User: The target is the C-terminal domain-containing minichromosome maintenance (MCM) protein from Saccharolobus solfataricus.

Target sequence: MTLFGNFYAVRKLDFEIALRETIGEGKKIMLEEFNHFLSNKENKQLYCNIMNVLKLASKWKDIKNGVEIRMGKVDDKVFSNALQNLVNFNFVSKVDDEYKIVDLMLKEIDFNKC

Starting minibinder sequence: NEEVERAKAEDQKAIEEWLRKLGVSPRHQIRLIRILIKKFEKIANGSSDPLVIAIFNALIEFLRKKLEEVEEEEAAEQ

The two are predicted to dock like this:
């Protein structure tokens, strides 16, 4: 192995570790932002259930049905306000009557611990 | 030299592919790029090898240009 070849391998390892650690730190920050958003909410469970159901459903009625399976009946106005709050704080996007989590990193977070 | 320039180009292409595969919003891309810049700064500052320093400083400069592009993209979405 040449001396230059050793530097190439060591550099590449440092590069790959940095990319991996960046993803881990990014997910941690996204979860902290969501928990901060929740800190002044009375119905934290509702928001977390919406996020988990959005992994599988995109339309208002399907999302509400999925949430109600998890936690029981939810008033339409209460549900719509919570969903709009998630949109306003940029955790969820709405396009053409479909709701979805804004990115794949946020979608990978397990919201069961609310 | 040519080998160093190939390594820089390889790593820059890997960063672009990494950002593309993440599928994250411009706002979150900005945060990830800033984190990665800090990690590369630690590598360069902690090394006594001129080749490592040169490569990671070039990657930092590449990321700073990319950060400007993504910040412009986010502003245009307002």
């Amino acid at each position: 192995m040449t001396l230059f070849g050793n530097f190439y391998a060591v550099r590449k390892l440092d590069f790959e570790i940095a990319l991996r650690e960046t993803i881990g730190e990014g997910k941690k920050i996204m979860l902290e932002e969501f928990n901060h958003f929740l800190s002044n909410k009375e119905n934290k469970q509702l928001y977390c259930n919406i996020m988990n159901v959005l992994k599988l459903a995109s339309k208002w009625k399907d999302i509400k049905n999925g949430v109600e399976i998890r936690m029981g009946k939810v008033d339409d106005k209460v549900f719509s306000n919570a969903l709009q709050n998630l949109v306003n704080f940029n955790f969820v996007s709405k396009v053409d009557d479909e709701y979805k989590i804004v990115d794949l990193m946020l979608k990978e977070i397990d919201f069961n611990k609310c | 030299n040519e080998e160093v320039e190939r390594a820089k180009a390889e790593d820059q292409k890997a960063i672009e592919e990494w950002l593309r595969k993440l599928g994250v919003s411009p706002r979150h891309q900005i945060r990830l790029i800033r984190i990665l810049i800090k990690k590369f700064e630690k590598i360069a500052n902690g090394s006594s090898d001129p080749l490592v320093i040169a490569i990671f400083n070039a990657l930092i400069e590449f990321l700073r240009k990319k950060l400007e592009e993504v910040e412009e993209e986010e502003a245009a979405e307002q």

All structures and binding effects here are computed predictions, not measurements.

The first candidate carries S25→T and V70→T. The binder's loop residue S25 grazes target D103, while V70 has no steady contact. Is predicted binding worse or better?

Advisor: Better. T25 rests against target V102, plausibly through its added methyl group. T70 stays off the interface, though the substitutions are not tested separately. This candidate becomes the template, the best design so far, on which further substitutions are made.

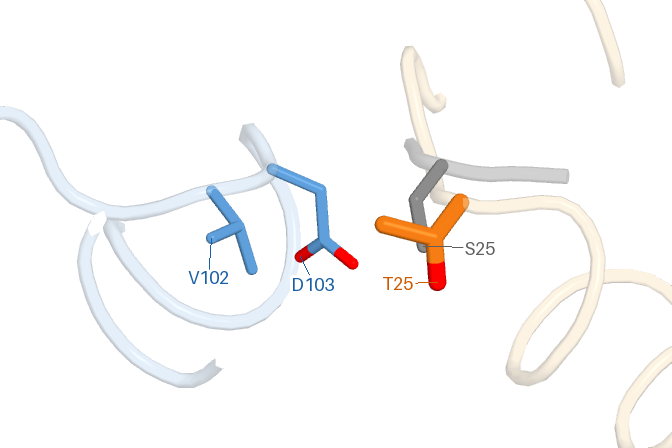
S25→T near target V102 and D103, with the old side chain gray, the new one orange and target residues blue. Only one of the repeated predictions is pictured each time, with dashes for its possible hydrogen bonds; the description keeps to bonds found in a majority of the models.

User: Next come D11→E, F40→Y and F56→Y. All three original residues touch target F15; D11 also forms a salt bridge with target R11, F40 meets target A18, and F56 leans on R11. In which direction is binding predicted to move?

Advisor: Sharply downward, so the template stays. E11 loses the salt bridge, Y40 leaves target F15, and Y56 only skims the surface. The longer acid and added hydroxyls may fit poorly around that ring.

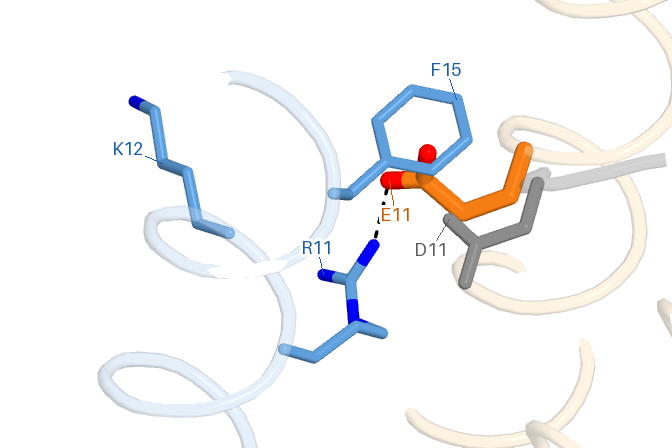
D11→E beside target R11, K12 and F15.

User: Binder I15 and L59 lie against target F15, and binder L22 against target I23. Would I15→T, L22→E and L59→E disrupt binding?

Advisor: Yes, it is predicted to weaken, and the template is kept. E22 still meets target I23, but T15 and E59 scarcely reach F15. Polar side chains probably cover these hydrophobic residues poorly.

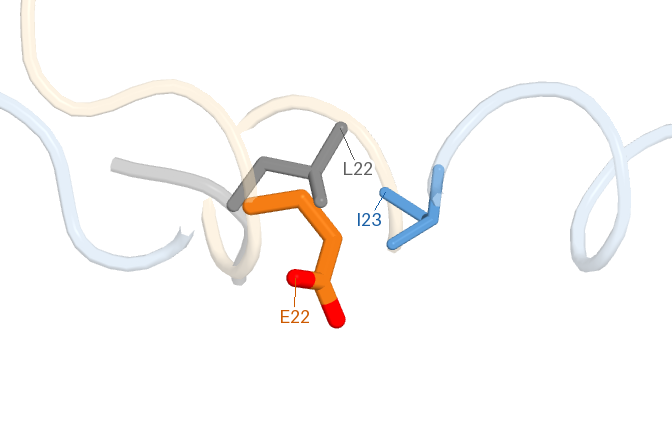
L22→E next to target I23.

User: Consider D11→V, H28→K and I55→K. D11 pairs with target R11, H28 hydrogen-bonds to target E33 and D103, and I55 touches target F7 and R11. Worse or better?

Advisor: Much worse in the prediction, so none is kept. K28 makes a salt bridge to target D103 but lets go of E33. V11 cannot pair with target R11, and K55 loses contact with it, perhaps through charge repulsion.

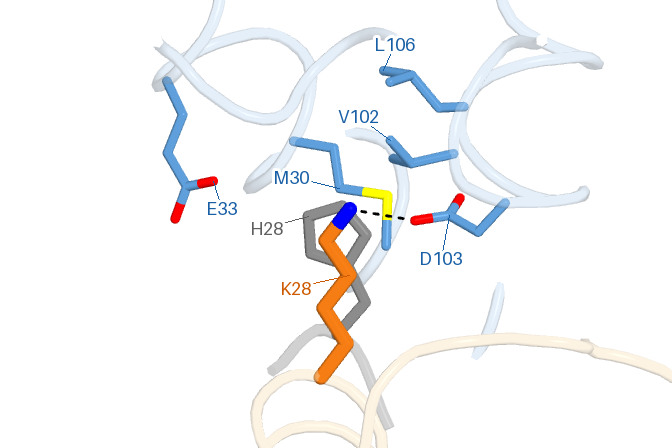
H28→K among target M30, E33, V102, D103 and L106.

User: Where does D11→E push binding alongside W18→H and G23→L? Binder W18 spans target L19, T22 and I23, while G23, in the loop, brushes target D103 and L104.

Advisor: Far downward, the prediction says, leaving the template unchanged. L23 finds target M105, but E11 again loses the salt bridge and H18 reaches only target L19. Histidine is probably too small to replace tryptophan here.

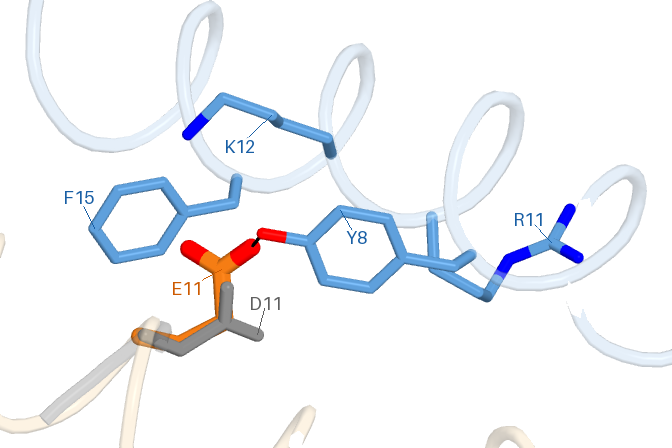
D11→E with target Y8, R11, K12 and F15.

User: Binder L32 sits against target T22 and M105, and F56 against target R11 and F15. Would L32→F with F56→R disrupt binding?

Advisor: Yes, modelled binding falls, and the template stands. F32 spreads onto target I23, G26 and M30. R56 gains a salt bridge to target D14, but abandons F15 and brings positive charge close to R11, which may outweigh the added contacts.

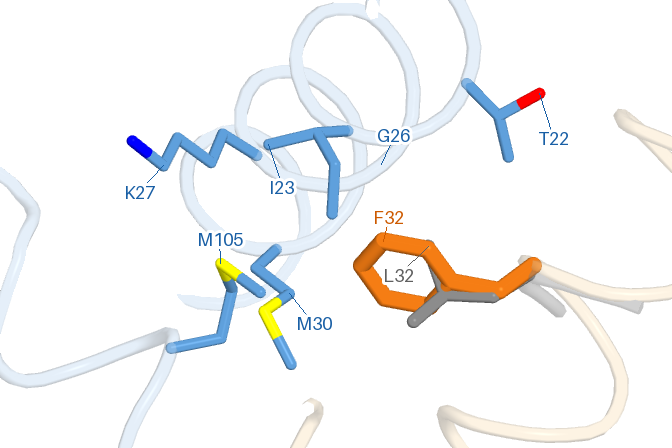
L32→F amid target T22, I23, G26, M30 and M105.

User: Is binding worse or better with A14→G and L32→R? Binder A14 touches target F15, and L32 touches target T22 and M105.

Advisor: It is predicted to be far worse, so both are dropped. G14 loses its contact and may loosen the first helix. R32 trades target T22 for a salt bridge with D103, while binder H28 loses its hydrogen bond to that aspartate, suggesting competition.

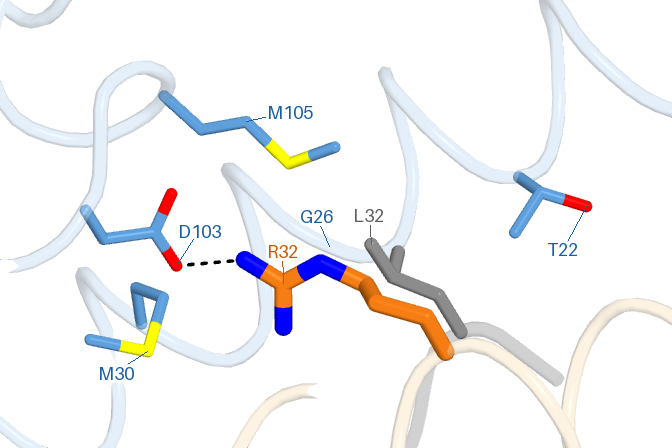
L32→R near target T22, G26, M30, D103 and M105.

User: Binder E10 hydrogen-bonds to target Y8 and pairs with target K12, while G23 lightly touches target D103 and L104. Which way do E10→W and G23→W push binding?

Advisor: Downward in the prediction, and the template holds. W10 makes no lasting contact, and W23 only skims target V102 through L104. The large rings seem to offer little in exchange for the polar interactions.

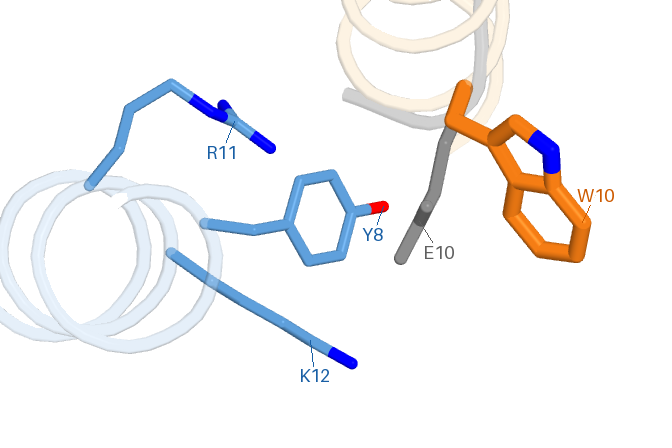
E10→W beside target Y8, R11 and K12.

User: Would L32→I and V52→I disrupt binding? L32 meets target T22 and M105, and V52, in the third helix, meets target F7.

Advisor: No, predicted binding looks undisturbed. I32 keeps the same partners, and I52 adds target R11. These conservative swaps appear to preserve the fit without improving it, so the template stays.

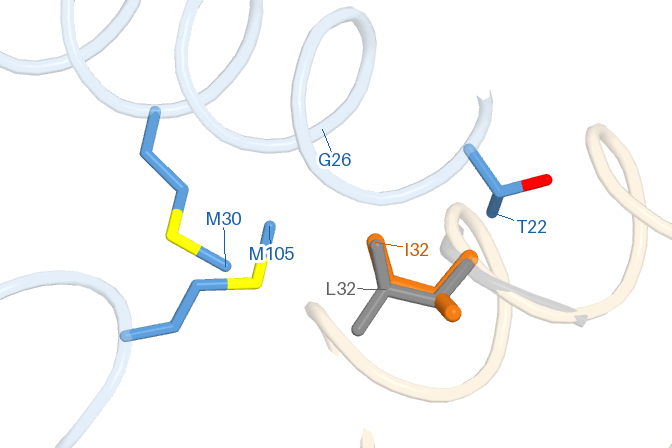
L32→I with target T22, G26, M30 and M105.

User: Now take R31→E and L32→A. Binder R31 forms a salt bridge with target E33 and touches I29, while L32 covers target T22 and M105. Worse or better?

Advisor: Worse, as modelled, and neither is kept. The charge reversal removes the salt bridge, and A32 holds target M105 but appears too short for T22. Either loss could matter.

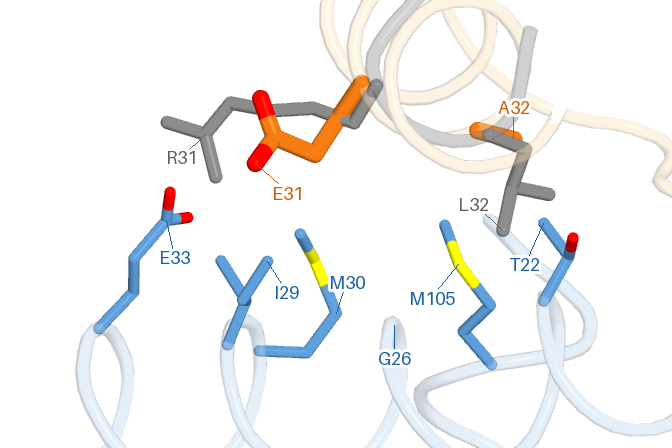
R31→E and L32→A facing target T22, I29, M30, E33 and M105.

User: In which direction do A14→P, I35→T and F40→D move binding? Binder A14 and F40 both touch target F15, and I35 lies on target T22, E25 and I29.

Advisor: Steeply downward in the prediction, so the template remains. No reliable bound arrangement emerges, leaving the new contacts unknown. Proline may distort the first helix, while the other substitutions remove hydrophobic surface.

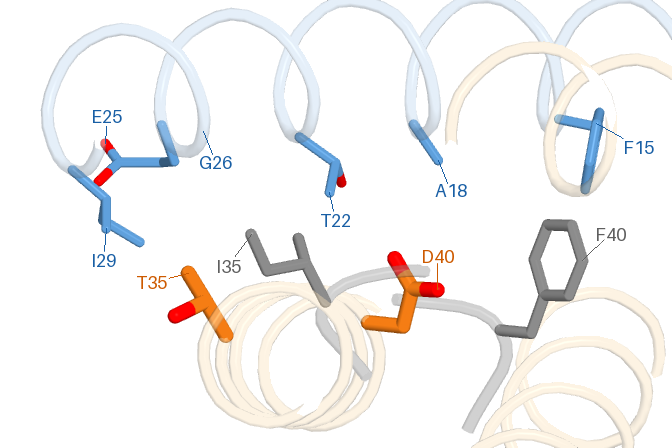
I35→T and F40→D with target F15, A18, T22, E25 and I29.

User: Would G23→D, L32→Q and I33→L disrupt binding? G23 grazes target D103 and L104, L32 rests on target T22 and M105, and I33 has no steady contact.

Advisor: No, they are predicted to enhance it, and this becomes the template. D23 settles against target L104, with a hydrogen bond between their backbones. Q32 keeps leucine's partners and hydrogen-bonds to the backbone of target T22, while L33 stays off the interface. The new bonds may secure this end of the site, though no single substitution can be credited.

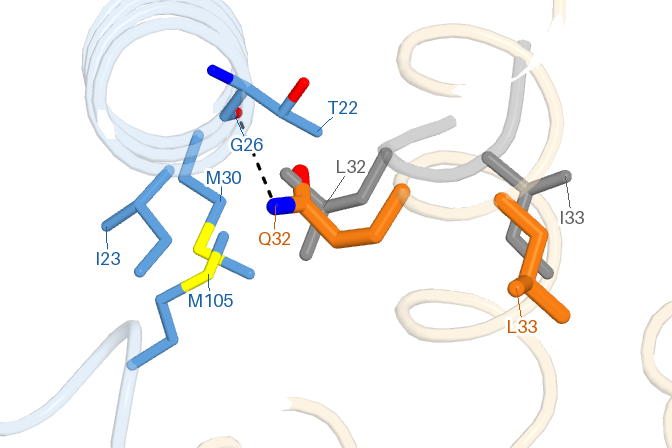
L32→Q and I33→L near target T22, I23, G26, M30 and M105.

User: Is binding worse or better with W18→F and D23→G? W18 covers target L19, T22 and I23, and D23 holds target L104.

Advisor: Much worse, by prediction, so the template is retained. F18 keeps the same partners, but G23 loses the backbone bond, and binder T25 loses its own to target D103. A more flexible loop could be responsible, as could the smaller ring.

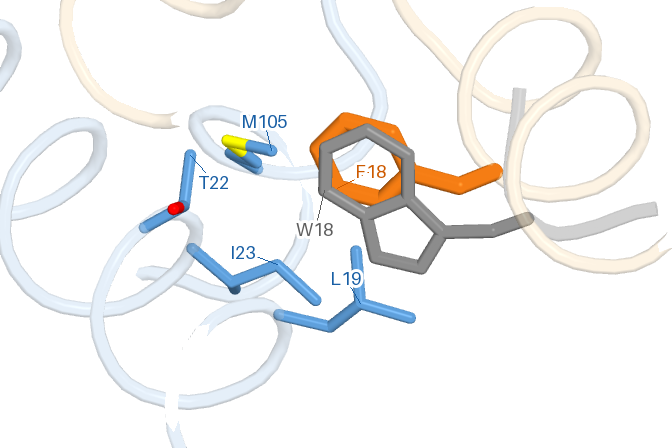
W18→F against target L19, T22, I23 and M105.

User: Binder A14 touches target F15, and L36 reaches target A18, L19 and T22. Which way do A14→L and L36→V push binding?

Advisor: Strongly downward, as computed, and both are discarded. V36 retains only target T22, probably for lack of reach. L14 still meets target F15 but may crowd it.

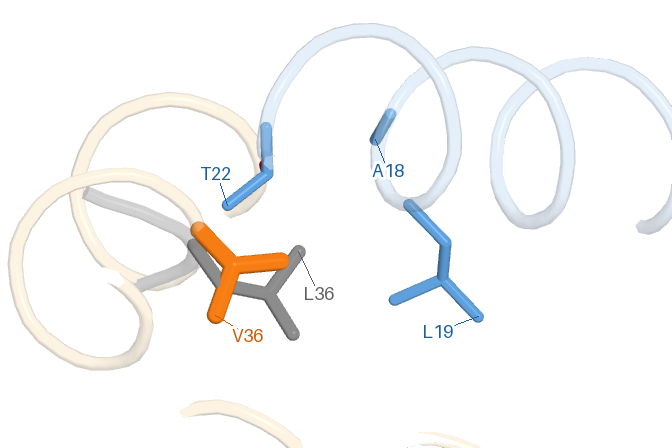
L36→V opposite target A18, L19 and T22.

User: Would E10→L, F40→Y and V52→I disrupt binding? E10 engages target Y8 and K12, F40 target F15 and A18, and V52 target F7.

Advisor: Yes, severely in the prediction, which yields no trustworthy complex, so the template stays. I52 appeared in an earlier neutral candidate, making the lost charge at binder position 10 or the hydroxyl at 40 likelier causes.

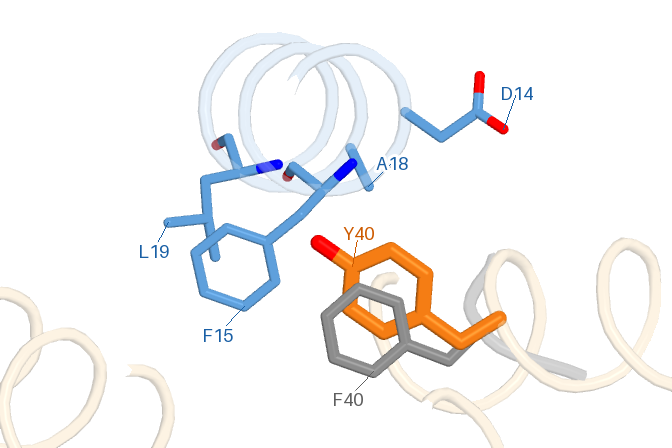
F40→Y, laid onto the template's pose, near target D14, F15, A18 and L19.

User: At the binder's N-terminus, N1 has no steady contact and E3 touches target F4. Is binding worse or better with N1→S and E3→R?

Advisor: Neither; predicted binding is about the same, and the template is unchanged. S1 stays free and R3 still touches target F4, suggesting that this contact depends little on charge.

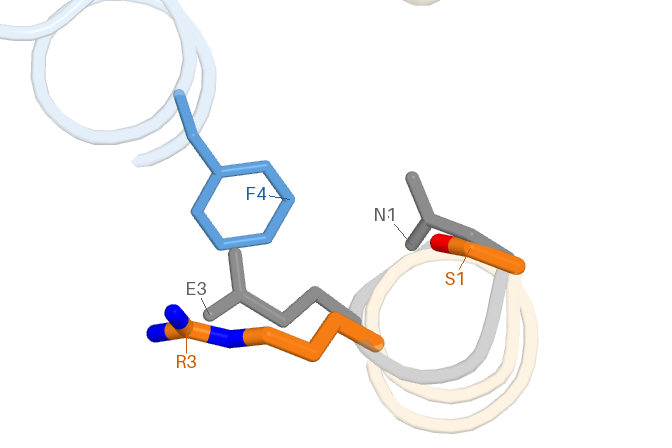
N1→S and E3→R near target F4.

User: Binder L22 lies on target I23, and F56 on target R11 and F15. Where do L22→Q and F56→I send binding?

Advisor: Far downward in the model, so neither carries forward. Q22 still meets target I23, but I56 has no steady contact, and binder Q32 loses its hydrogen bond. Isoleucine probably cannot fill the space of the aromatic ring.

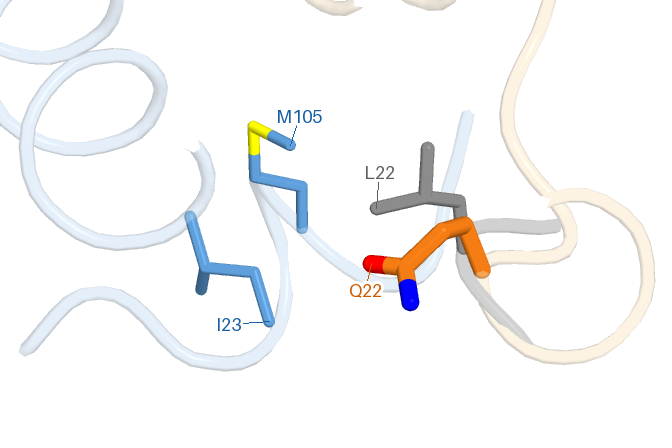
L22→Q beside target I23 and M105.

User: D11 now pairs with both target R11 and K12, and, like F40, touches target F15. Would D11→E with F40→H disrupt binding?

Advisor: Yes, the predicted loss is large, with no dependable bound structure, and the template stands. Every candidate altering either position fares badly, hinting at a tight fit, although neither is ever changed alone.

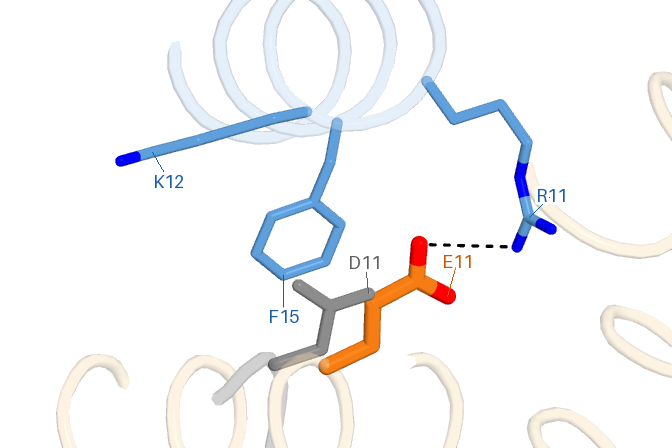
D11→E with target R11, K12 and F15.

User: Binder D23 bonds to the backbone of target L104, and L59 touches target F15. Worse or better with D23→V and L59→I?

Advisor: Worse, according to the prediction, so both are left out. V23 and I59 preserve those interactions, so their contacts do not explain the drop. Farther away, binder E10 loses its salt bridge to target K12.

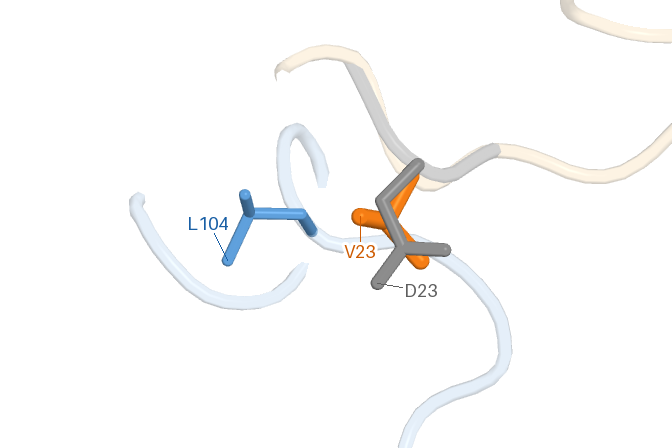
D23→V next to target L104.

User: Which design is best overall, and what does this target want from a binder?

Advisor: The best is the current template, predicted to bind better than the start. It carries G23→D, S25→T, L32→Q, I33→L and V70→T.

Final sequence: NEEVERAKAEDQKAIEEWLRKLDVTPRHQIRQLRILIKKFEKIANGSSDPLVIAIFNALIEFLRKKLEETEEEEAAEQ

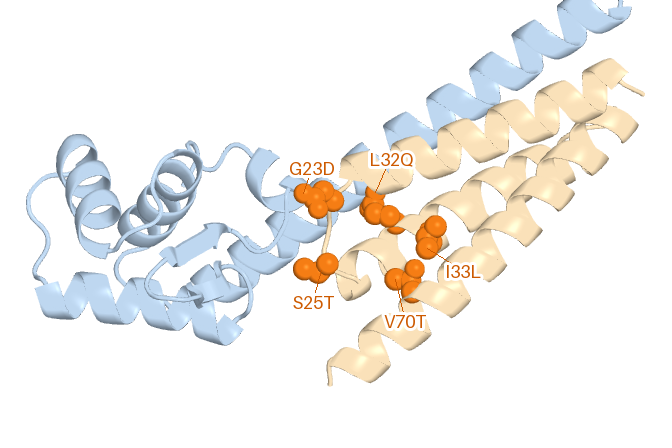
The final complex, with the target pale blue, the binder pale orange and side chains that differ from the start as orange spheres.

Because substitutions come in groups, preferences at single positions are inferences. The predictions favor a snug hydrophobic surround for target F15, made of binder A14, I15, F40, F56 and L59. Binder W18, L22, I35 and L36 extend that cover along the target helix from A18 to E25.

They also favor complementary charges around it: binder E10 and the short D11 facing target R11 and K12, binder R31 facing target E33, and binder K39 facing target E21 and E25. Near the target's V102 to L104 loop, the preferred design has D23 and T25 making backbone hydrogen bonds and H28 bonding to target D103. Binder position 32 accommodates a medium-sized side chain, whether leucine, isoleucine or glutamine, with glutamine adding a bond to target T22.

The predictions argue against polar or resized side chains around target F15, smaller ones at binder positions 18 and 36, glycine or proline at 14, and loss of the acids at 10 and 11. Lengthening binder D11 or placing positive charge beside target R11 also looks unfavorable.